The surface this antibody Fv covered was mostly helical and strongly acidic, with a few methionines, a phenylalanine and a valine among the carboxylates. It belongs to a DNA mimic protein DMP19 C-terminal domain-containing protein from Bacteroidales, and the sequence may be just one domain. All structures and binding outcomes here were computed, and none was measured.

Target: MIEVRISDSKLQGAASAGVDAFLEAVISAIKDAIGGQLTGENITQLTSDQITLLAWDILHNEVMDGGFVQLIHNGYGAFIYKNPTAKAFREWGLRDLYKLIDKSRRYYNMYHDEIEQDCTDEEFMAMFERFAKFDDFDDDFVENEEEWSNQIAVYVDDHLSDFVTVEN

Starting Fv: VH: QVQLKQSGPGLVQPSQSLSITCTVSGFSLSYFTIHWVRQSPGKGLEWLGVIDYDGDTDYNTPFTSRLSINKDNSKSQVFFKMNSLQSNDTAIYYCARSFRGRRLFLDYWGQGTLVTVSA VL: DILLTQSPVILSVSPGERVSFSCRASQSISRRLHWYQQRTNGSPRLLIKYAYLLQSGIPSRFSGSGSGTDFTLSINSVESEDIADYYCQQSRSLPLTFGAGTKLELK

A model of the two together, with the target as the first chain:
């Protein structure tokens, strides 16, 4: 497992700026340690907790931006739906997030081949109407994301040594 | 490419009606929602109303009696009409897009239409 | 209606400085706060959505934070192209409302 380091001062500064800054500091430290973005090759260097936090980062950024359609189109569907990601969130205590992912998997299974196709910008914009079955999941995510971010931040803080080594 | 292009008048007489057409491209009005916002020195940015993907509208309370928003999905056009203009209606009027549902950030804006209500 | 109060009215800084813009809501809006840039003679441009999420195509020197009632937009190293007015907007409820804006100018 790769060692992920963060300075105590950076971590304390981020935590005082809020939940999102705290999570971003931890996420950025993990990404820096693996040389950038998560890949099928570098995932083996990370623990289950670190992988699950990176999965939250992907979910949060993609769904809040362009919904589950965008998340799938950008190639993250397999990472989110075909790994034990939902079960890991349940183990963290985020049962409603687990259920959201689990319920939306049906539509991922039905439509992911079509959503994943290369397309023009205009064709991509048309996908939102064509795959509007995801809209209710998008809305549920937007409604609950602050609560889930807070719960994730509490978990990360309570288990900090499972994510990073704090340096002084 | 997502675009919103506005047409309509620059000078309007008091008590007359304002009409602006917002023509969109790169996305479908049968899914996305169009908002109208105006900008004036006295009140800054002010939300006027919205037409949703299904044609339902919501208007800001001060404008409910004189504002009408309609659209034609097949022409990719949204029509803004406001009656009984007065001098304090002088502003730049914008159309802007959001997703349907709860994601009400305005990600693309028209170029704006300057409307001057003369004395 | 939810009132958004932006401060200060004007920020004057030198190139390369860090700046922060404040937006305060009259009631909790959770993270349903969005930031826009408007250059002279331009339309508003979405910078940040949901208090923190950077819009595609916006430079990484822009960042946002906050939840509830207090929100901050930051530019970590101001560039000349950042000269503009900056507005916050809430989407917690209709009517959508905007702050009065903060003007960024260079010394």
């Amino acid at each position: 497992m790769i060692e992920v380091r963060i300075s105590d001062s950076k971590l304390q500064g981020a935590a005082s700026a809020g939940v999102d800054a705290f999570l971003e500091a931890v996420i950025s430290a993990i990404k820096d340690a693996i040389g950038g973005q998560l890949t099928g090759e570098n995932i083996t260097q990370l623990t289950s907790d670190q992988i699950t936090l990176l999965a939250w980062d992907i979910l949060h950024n993609e769904v809040m931006d362009g919904g589950f359609v965008q998340l799938i189109h950008n190639g993250y569907g397999a990472f989110i739906y075909k790994n034990p990601t939902a079960k890991a969130f349940r183990e963290w205590g985020l049962r409603d997030l687990y259920k959201l992912i689990d319920k939306s998997r049906r539509y991922y299974n039905m439509y992911h081949d079509e959503i994943e196709q290369d397309c023009t910008d205009e064709e991509f914009m048309a996908m939102f109407e064509r795959f509007a079955k995801f809209d209710d999941f998008d809305d549920d995510f937007v409604e609950n994301e602050e609560e889930w971010s807070n719960q994730i931040a509490v978990y990360v803080d309570d288990h900090l040594s499972d994510f990073v080594t704090v340096e002084n | 490419q997502v675009q919103l292009k506005q047409s309509g008048p620059g000078l309007v007489q008091p008590s007359q009606s304002l009409s602006i057409t917002c023509t969109v491209s790169g996305f479908s009005l049968s899914y996305f929602t169009i908002h109208w916002v105006r900008q004036s020195p006295g009140k800054g940015l002010e939300w006027l109303g919205v037409i949703d993907y299904d044609g339902d509208t919501d208007y800001n309370t001060p404008f409910t009696s004189r504002l009408s928003i309609n659209k034609d999905n097949s022409k990719s056009q949204v029509f803004f009409k406001m009656n009984s203009l007065q001098s304090n209606d002088t502003a730049i009027y914008y159309c802007a897009r959001s997703f349907r549902g709860r994601r009400l950030f305005l990600d693309y804006w028209g170029q704006g239409t300057l409307v001057t209500v003369s004395a | 209606d939810i009132l958004l109060t932006q401060s200060p009215v004007i920020l004057s800084v030198s190139p390369g400085e860090r700046v922060s813009f404040s937006c305060r809501a009259s009631q909790s809006i959770s993270r349903r706060l969005h930031w826009y840039q408007q250059r002279t003679n331009g339309s508003p441009r979405l910078l940040i959505k949901y208090a923190y999420l950077l819009q595609s195509g916006i430079p990484s020197r822009f960042s946002g934070s906050g939840s509830g009632t207090d929100f901050t937009l930051s530019i970590n190293s101001v560039e000349s192209e950042d000269i503009a007015d900056y507005y916050c907007q809430q989407s917690r409820s209709l009517p959508l409302t905007f702050g009065a804006g903060t003007k960024l100018e260079l010394k």

Binder residues are marked HC (heavy chain) or LC (light chain), and unmarked residues are the target's. Numbering is sequential along each chain and follows no antibody scheme. Each trial was built on the incumbent, the best design up to that point.

Trial 1 was HC S30A + HC R100I + LC S93D. HC S30 in CDR-H1 had hydrogen-bonded to E129, HC R100 in CDR-H3 had a salt bridge with D135, and LC S93 made no consistent contact. Upon these edits, the complex was predicted to form far less readily. No reliable pose emerged. Alanine and isoleucine cannot make those polar bonds, and the aspartate added negative charge against an acidic target, but any of the edits could have been responsible.

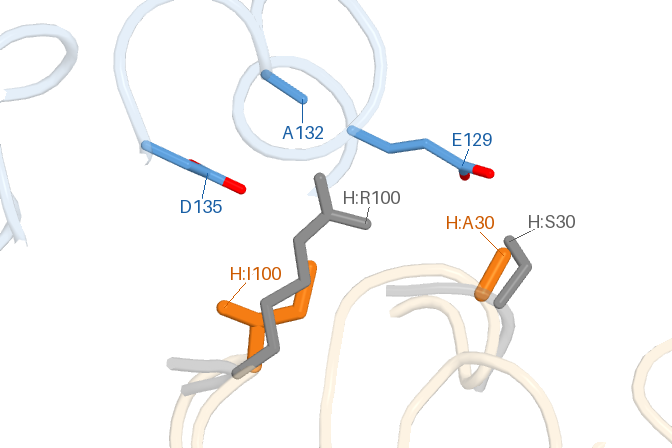
HC R100I and HC S30A overlaid on the incumbent's pose near E129, A132 and D135, with old side chains gray, new ones orange and target residues blue. Only one of the repeated predictions is pictured each time, with dashes for its possible hydrogen bonds; the text follows the consensus of the predictions, so the two can differ.

Trial 2, HC R102W, replaced a CDR-H3 arginine that lay against D139, bonded to it through the backbone and paired with E143. The edit likely disfavored complex formation, and heavily. Tryptophan still rested on D139, but both polar links were gone. Elsewhere, LC S30 gained a hydrogen bond to E146 and LC L53 left N61. A bulky aromatic ring was probably a poor fit among these carboxylates.

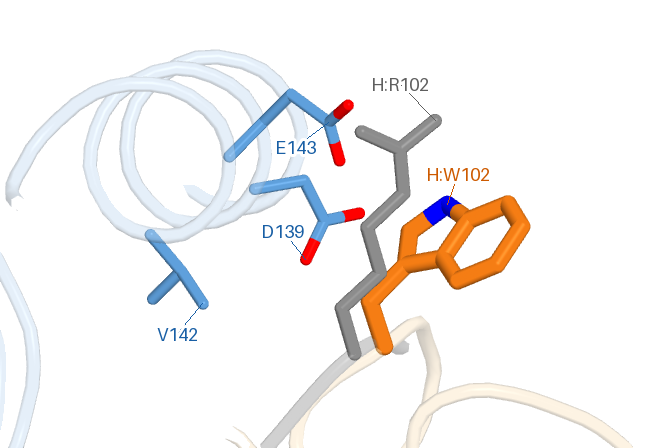
HC R102W with D139, V142 and E143.

Trial 3 was LC K49R, at a framework lysine that packed against D65 and formed a salt bridge with it. Compared with the incumbent, it produced much looser predicted binding, and the model could not place the Fv with confidence. Since the charge was preserved, I suspect the site had no room for arginine's longer, broader side chain.

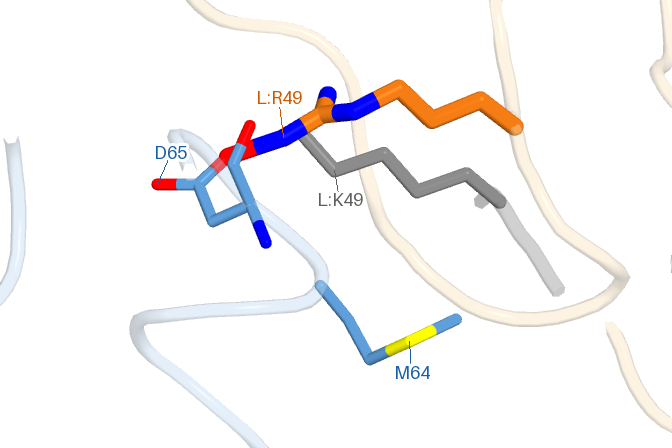
LC K49R beside M64 and D65.

In trial 4, HC F99S removed a CDR-H3 ring that sat against F128. The modelled complex then formed far less readily, with no dependable pose. Serine is too small and polar to cover a phenylalanine, so the lost hydrophobic packing is a plausible cause, though the ring may also have supported the loop.

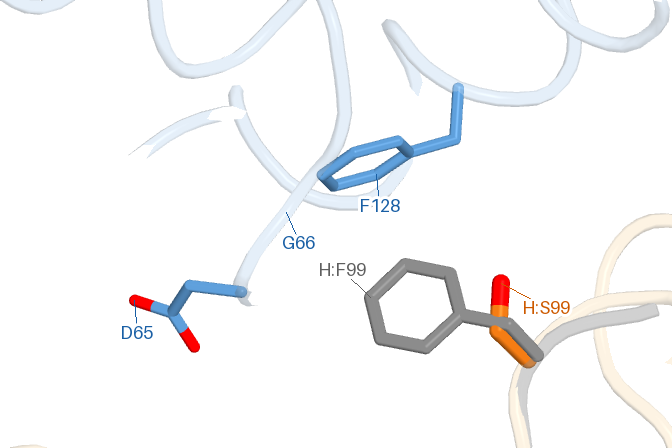
HC F99S on the incumbent's pose, with D65, G66 and F128.

Trial 5, HC Y31W, changed a CDR-H1 tyrosine that nestled against F128, E129 and D135 and hydrogen-bonded to D135. This likely worked strongly against complex formation. The binding mode became uncertain. Tryptophan is aromatic too, but it is larger and lacks the hydroxyl, which suggests the site depended on tyrosine's particular shape and polar tip.

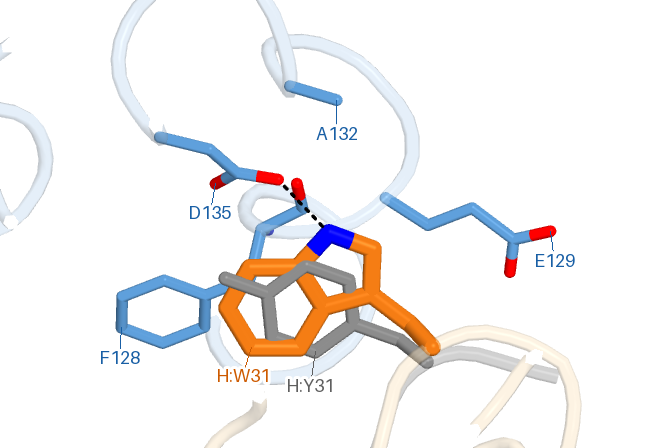
HC Y31W among F128, E129, A132 and D135.

Trial 6 combined HC R100D + HC R103Q + LC L53Q. HC R100 had paired with D135, HC R103 had paired with D138 and reached V142, and LC L53 in CDR-L2 had covered N61, M64 and D65. Predicted binding came out much looser than the incumbent's, without a trustworthy pose. Stripping positive charge from CDR-H3 and putting an acid near D135 probably hurt, although the leucine edit may have contributed.

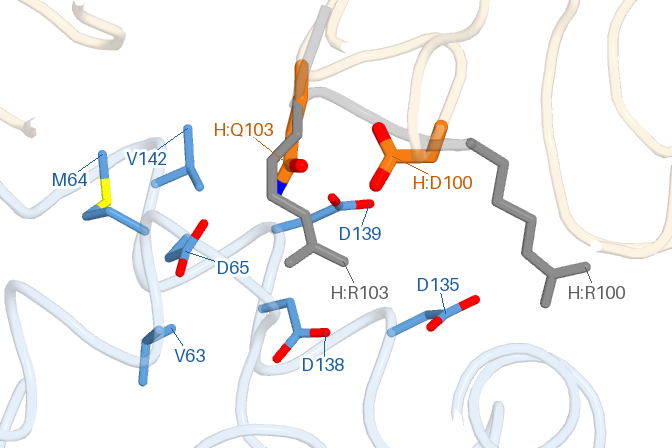
HC R103Q and HC R100D on the incumbent's pose, with target residues including D135, D138, D139 and V142.

Trial 7 was HC Y31Q + HC F99M + LC R32A. Both HC rings had contacted F128, with the tyrosine also meeting E129 and D135, while LC R32 in CDR-L1 had a salt bridge to E143. With these edits, the complex was expected to form far less readily. It did not settle into a clear arrangement, perhaps because aromatic packing and a charge pair were removed together.

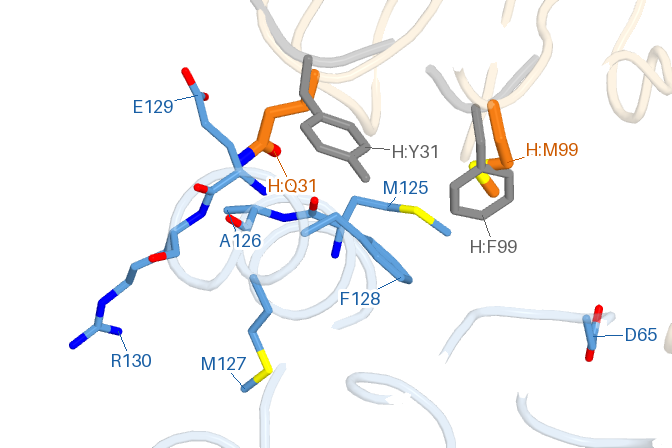
HC Y31Q and HC F99M on the incumbent's pose, near M125, F128 and E129.

Trial 8 tried HC G26D + HC R97Q + HC R100L. HC G26 had only grazed E122 and M125, HC R97 had brushed M125, and HC R100 had paired with D135. The set likely disfavored complex formation by a wide margin and left the pose unresolved. Every edit made the binder more negative, which presumably suited this surface poorly.

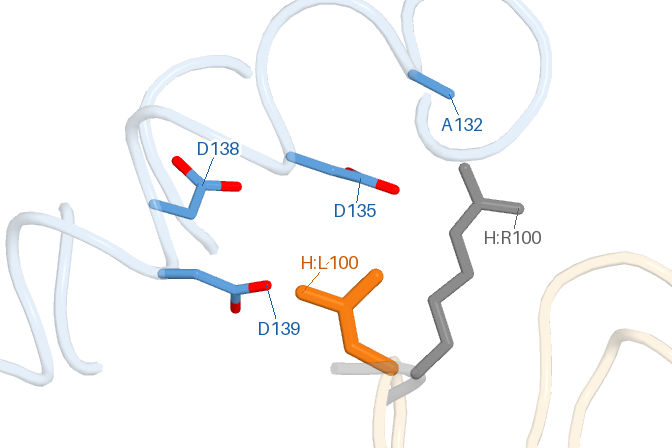
HC R100L on the incumbent's pose, with A132, D135, D138 and D139.

Trial 9 was HC F27W + HC F105L + LC L53D. HC F27 had leaned on M125, HC F105 had skimmed M64 and D65, and LC L53 had covered N61, M64 and D65. Against the incumbent, the variant gave far looser computed binding and no credible pose. An aspartate facing M64 and D65 could have both lost packing and caused repulsion, but the resized HC side chains were also suspects.

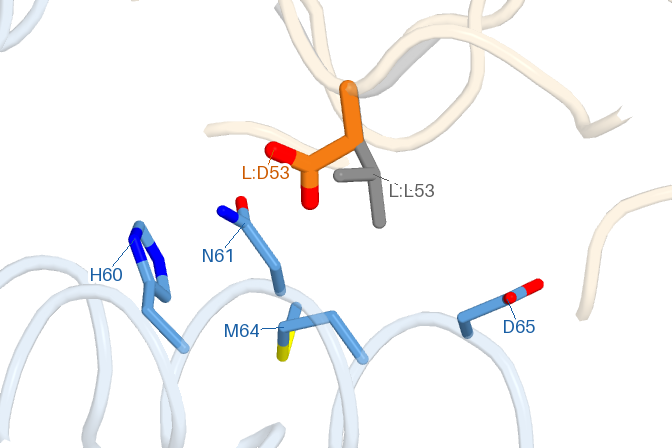
LC L53D on the incumbent's pose, with H60, N61, M64 and D65.

Trial 10, HC D52S, altered a CDR-H2 aspartate that had no lasting contact with the target. Upon this edit, the complex was predicted to form more readily, and the variant became the incumbent. The serine made no consistent contact either, though HC R103 gained a hydrogen bond to the D65 backbone and LC L53 drew away from D65. Direct contacts at the edited site did not explain the gain. Less long-range repulsion or a subtle loop adjustment might.

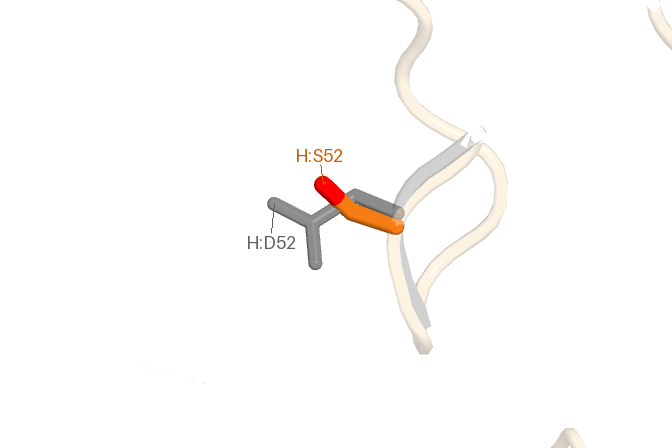
HC D52S, with no target residue near enough to be drawn.

Trial 11 was HC R103K + LC R32H + LC L53T. HC R103 now touched G66, D138 and V142, with a salt bridge to D138 and a bond to the D65 backbone. LC R32 bonded to E143 and the V142 backbone, and LC L53 lay on N61 and M64. These edits likely made complex formation much less favorable, and no firm pose was found. Lysine offers fewer hydrogen-bond donors than arginine, histidine is mostly neutral, and threonine is less hydrophobic than leucine, so each could have cost something.

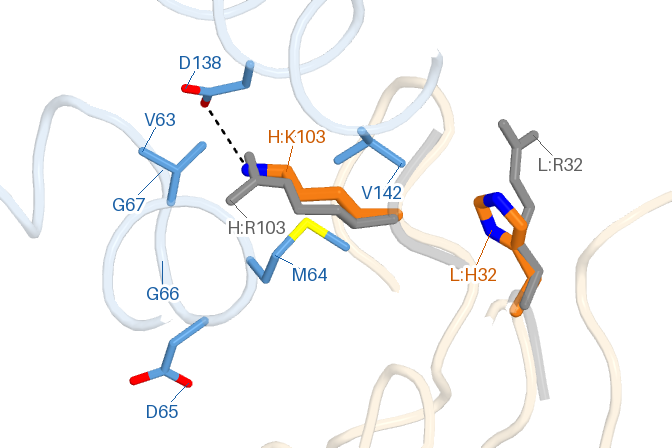
HC R103K and LC R32H with target residues including D65, G66, D138 and V142.

Trial 12 made HC Y31L + HC F32V + LC Y50R. The HC tyrosine had engaged F128, E129 and D135, HC F32 had rested on M125, and LC Y50 in CDR-L2 had covered M64. Relative to the incumbent, modelled binding was far looser and the placement unreliable. Added positive charge did not rescue the design, possibly because the rings over the hydrophobic patches mattered more.

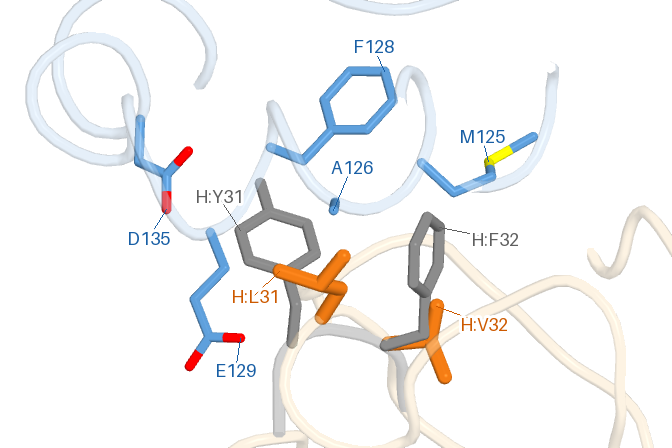
HC Y31L and HC F32V on the incumbent's pose, near M125, F128, E129 and D135.

Trial 13 was HC S28N + HC R97Y + HC R103Y. HC S28 and HC R97 had only lightly touched E129 and M125 respectively, whereas HC R103 had spanned D65, G66, D138 and V142. After these edits, the predicted complex formed much less readily and had no well-defined pose. Tyrosine cannot replace the salt bridge to D138, a reasonable explanation that this combination could not isolate.

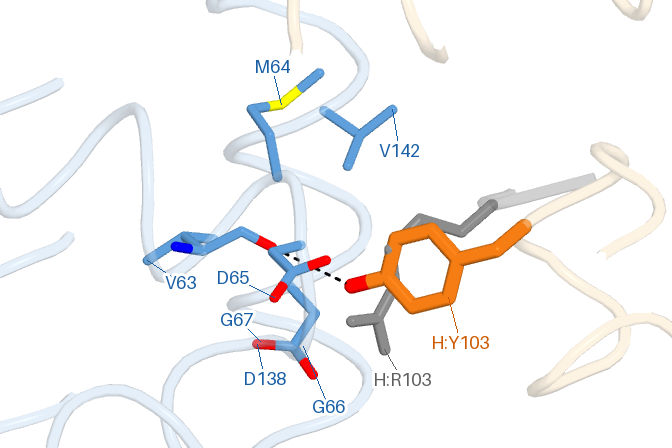
HC R103Y with target residues including D65, G66, D138 and V142.

Trial 14 brought HC F105Y + LC L53I + LC S91D. HC F105 had been at the fringe of M64 and D65, LC L53 had lain on N61 and M64, and LC S91 in CDR-L3 had no regular contact. Together they likely favored complex formation, and all were carried forward. The isoleucine packed on M64 and D65, the tyrosine just brushed D65, and the aspartate stayed out of contact.

Elsewhere, LC K49 took up a bond to the D65 backbone as HC R103 lost its own, and LC R31 settled against E145. The hydrogen bonds from HC S30 to E129 and from LC R31 to S149 disappeared. A better fit around M64 and D65 may have driven the gain, but no single edit could be credited.

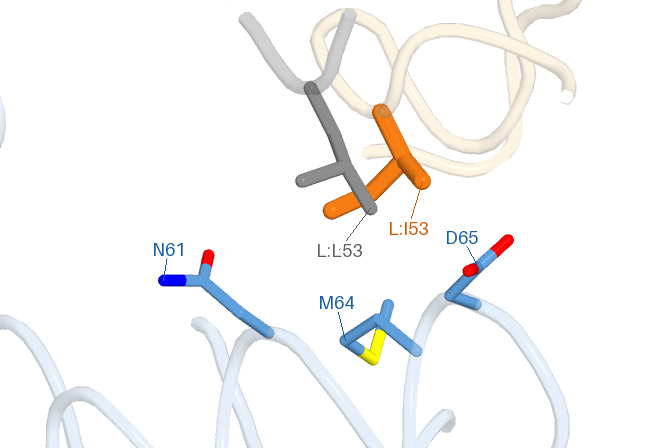
LC L53I with N61, M64 and D65.

Trial 15 was HC G26S + HC R102S + LC Y52R. HC G26 had hardly reached E122 and M125, HC R102 by now only leaned on D139, and LC Y52 in CDR-L2 had packed on and hydrogen-bonded to H60. The combination produced tighter predicted binding than the incumbent and replaced it. HC S26 rested on E122, HC S102 hydrogen-bonded to D139, and LC R52 lay against D20 in a salt bridge. In effect, an unpaired charge was traded for a paired one, which may have helped. Serine's acceptance also hinted that tryptophan's earlier problem was more than lost charge.

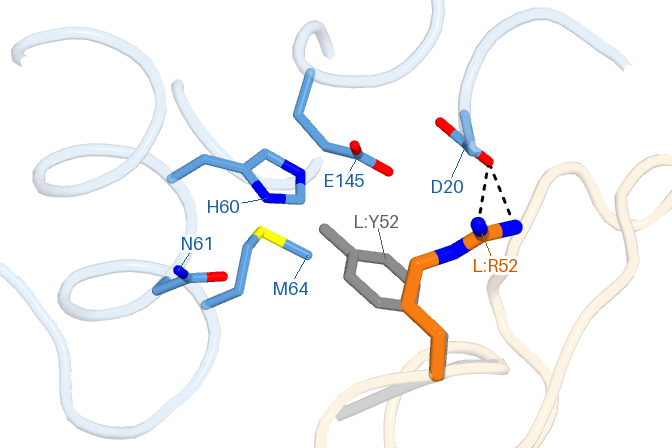
LC Y52R with D20, H60, N61, M64 and E145.

Trial 16 was HC S102R + HC R103A + LC R31S. HC S102 had bonded to D139, and HC R103 now paired with D135, D138 and D139 while touching V142. LC R31 in CDR-L1 had paired with D20 and E145 and lain on E146. Upon these edits, the complex was computed to form far less readily, and its pose was in doubt. Restoring the neighboring CDR-H3 arginine apparently could not make up for removing such well-connected ones.

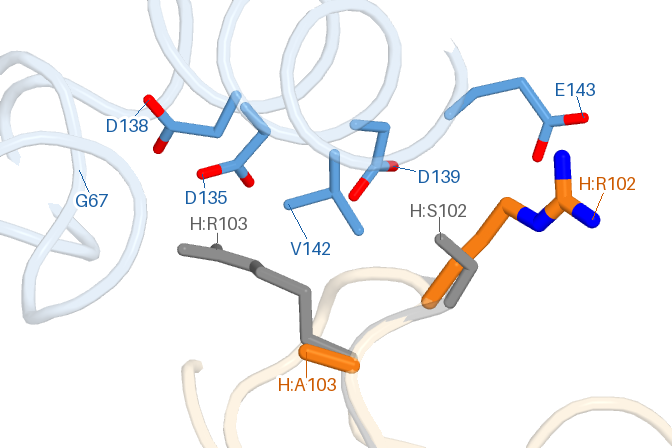
HC R103A and HC S102R on the incumbent's pose, near D135, D138, D139, V142 and E143.

Trial 17, LC R32K, swapped the arginine paired with E143. It likely left complex formation about unchanged, so the incumbent stayed. Lysine kept the salt bridge, suggesting that either positive side chain could serve here.

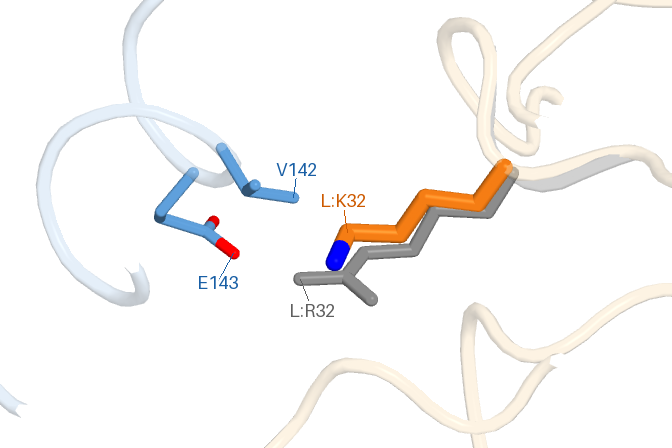
LC R32K with V142 and E143.

The best design was therefore the one from trial 15, carrying HC G26S + HC D52S + HC R102S + HC F105Y + LC Y52R + LC L53I + LC S91D. It had a confidently modelled interface and was predicted to bind far better than the start.

Final Fv: VH: QVQLKQSGPGLVQPSQSLSITCTVSSFSLSYFTIHWVRQSPGKGLEWLGVISYDGDTDYNTPFTSRLSINKDNSKSQVFFKMNSLQSNDTAIYYCARSFRGSRLYLDYWGQGTLVTVSA VL: DILLTQSPVILSVSPGERVSFSCRASQSISRRLHWYQQRTNGSPRLLIKYARILQSGIPSRFSGSGSGTDFTLSINSVESEDIADYYCQQDRSLPLTFGAGTKLELK

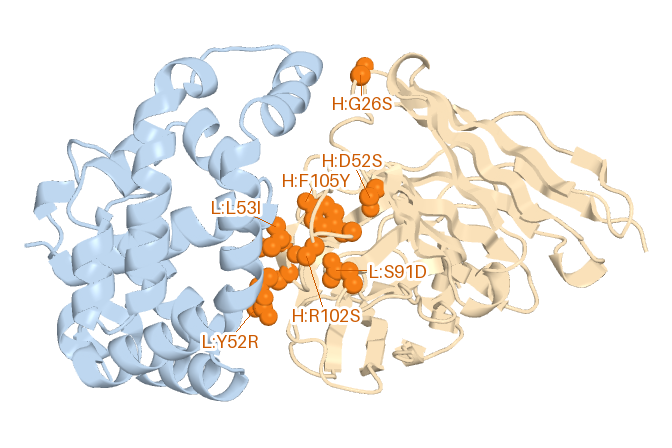
The whole final complex, with the target pale blue, the binder pale orange and side chains that differ from the start shown as orange spheres.

For this target, the predictions favored positive charges placed where they could pair with carboxylates. That meant arginines at HC 100 for D135, HC 103 for D135, D138 and D139, LC 31 for D20 and E145, and LC 52 for D20, though these were only tested in combinations. Single edits supported lysine specifically at LC 49 for D65, and either lysine or arginine at LC 32 for E143.

The predictions also favored covering the hydrophobic patches, with tyrosine at HC 31 and phenylalanine at HC 99 against F128, and tyrosine at LC 50 and isoleucine at LC 53 over M64. Serine was preferred to aspartate at HC 52, and the best design had serines at HC 26 and HC 102. The changes to avoid were tryptophan at HC 31 or HC 102, arginine at LC 49 and serine at HC 99. Polar residues at LC 53 and new acids facing the target's own also looked risky, although an aspartate out of contact at LC 91 was tolerated.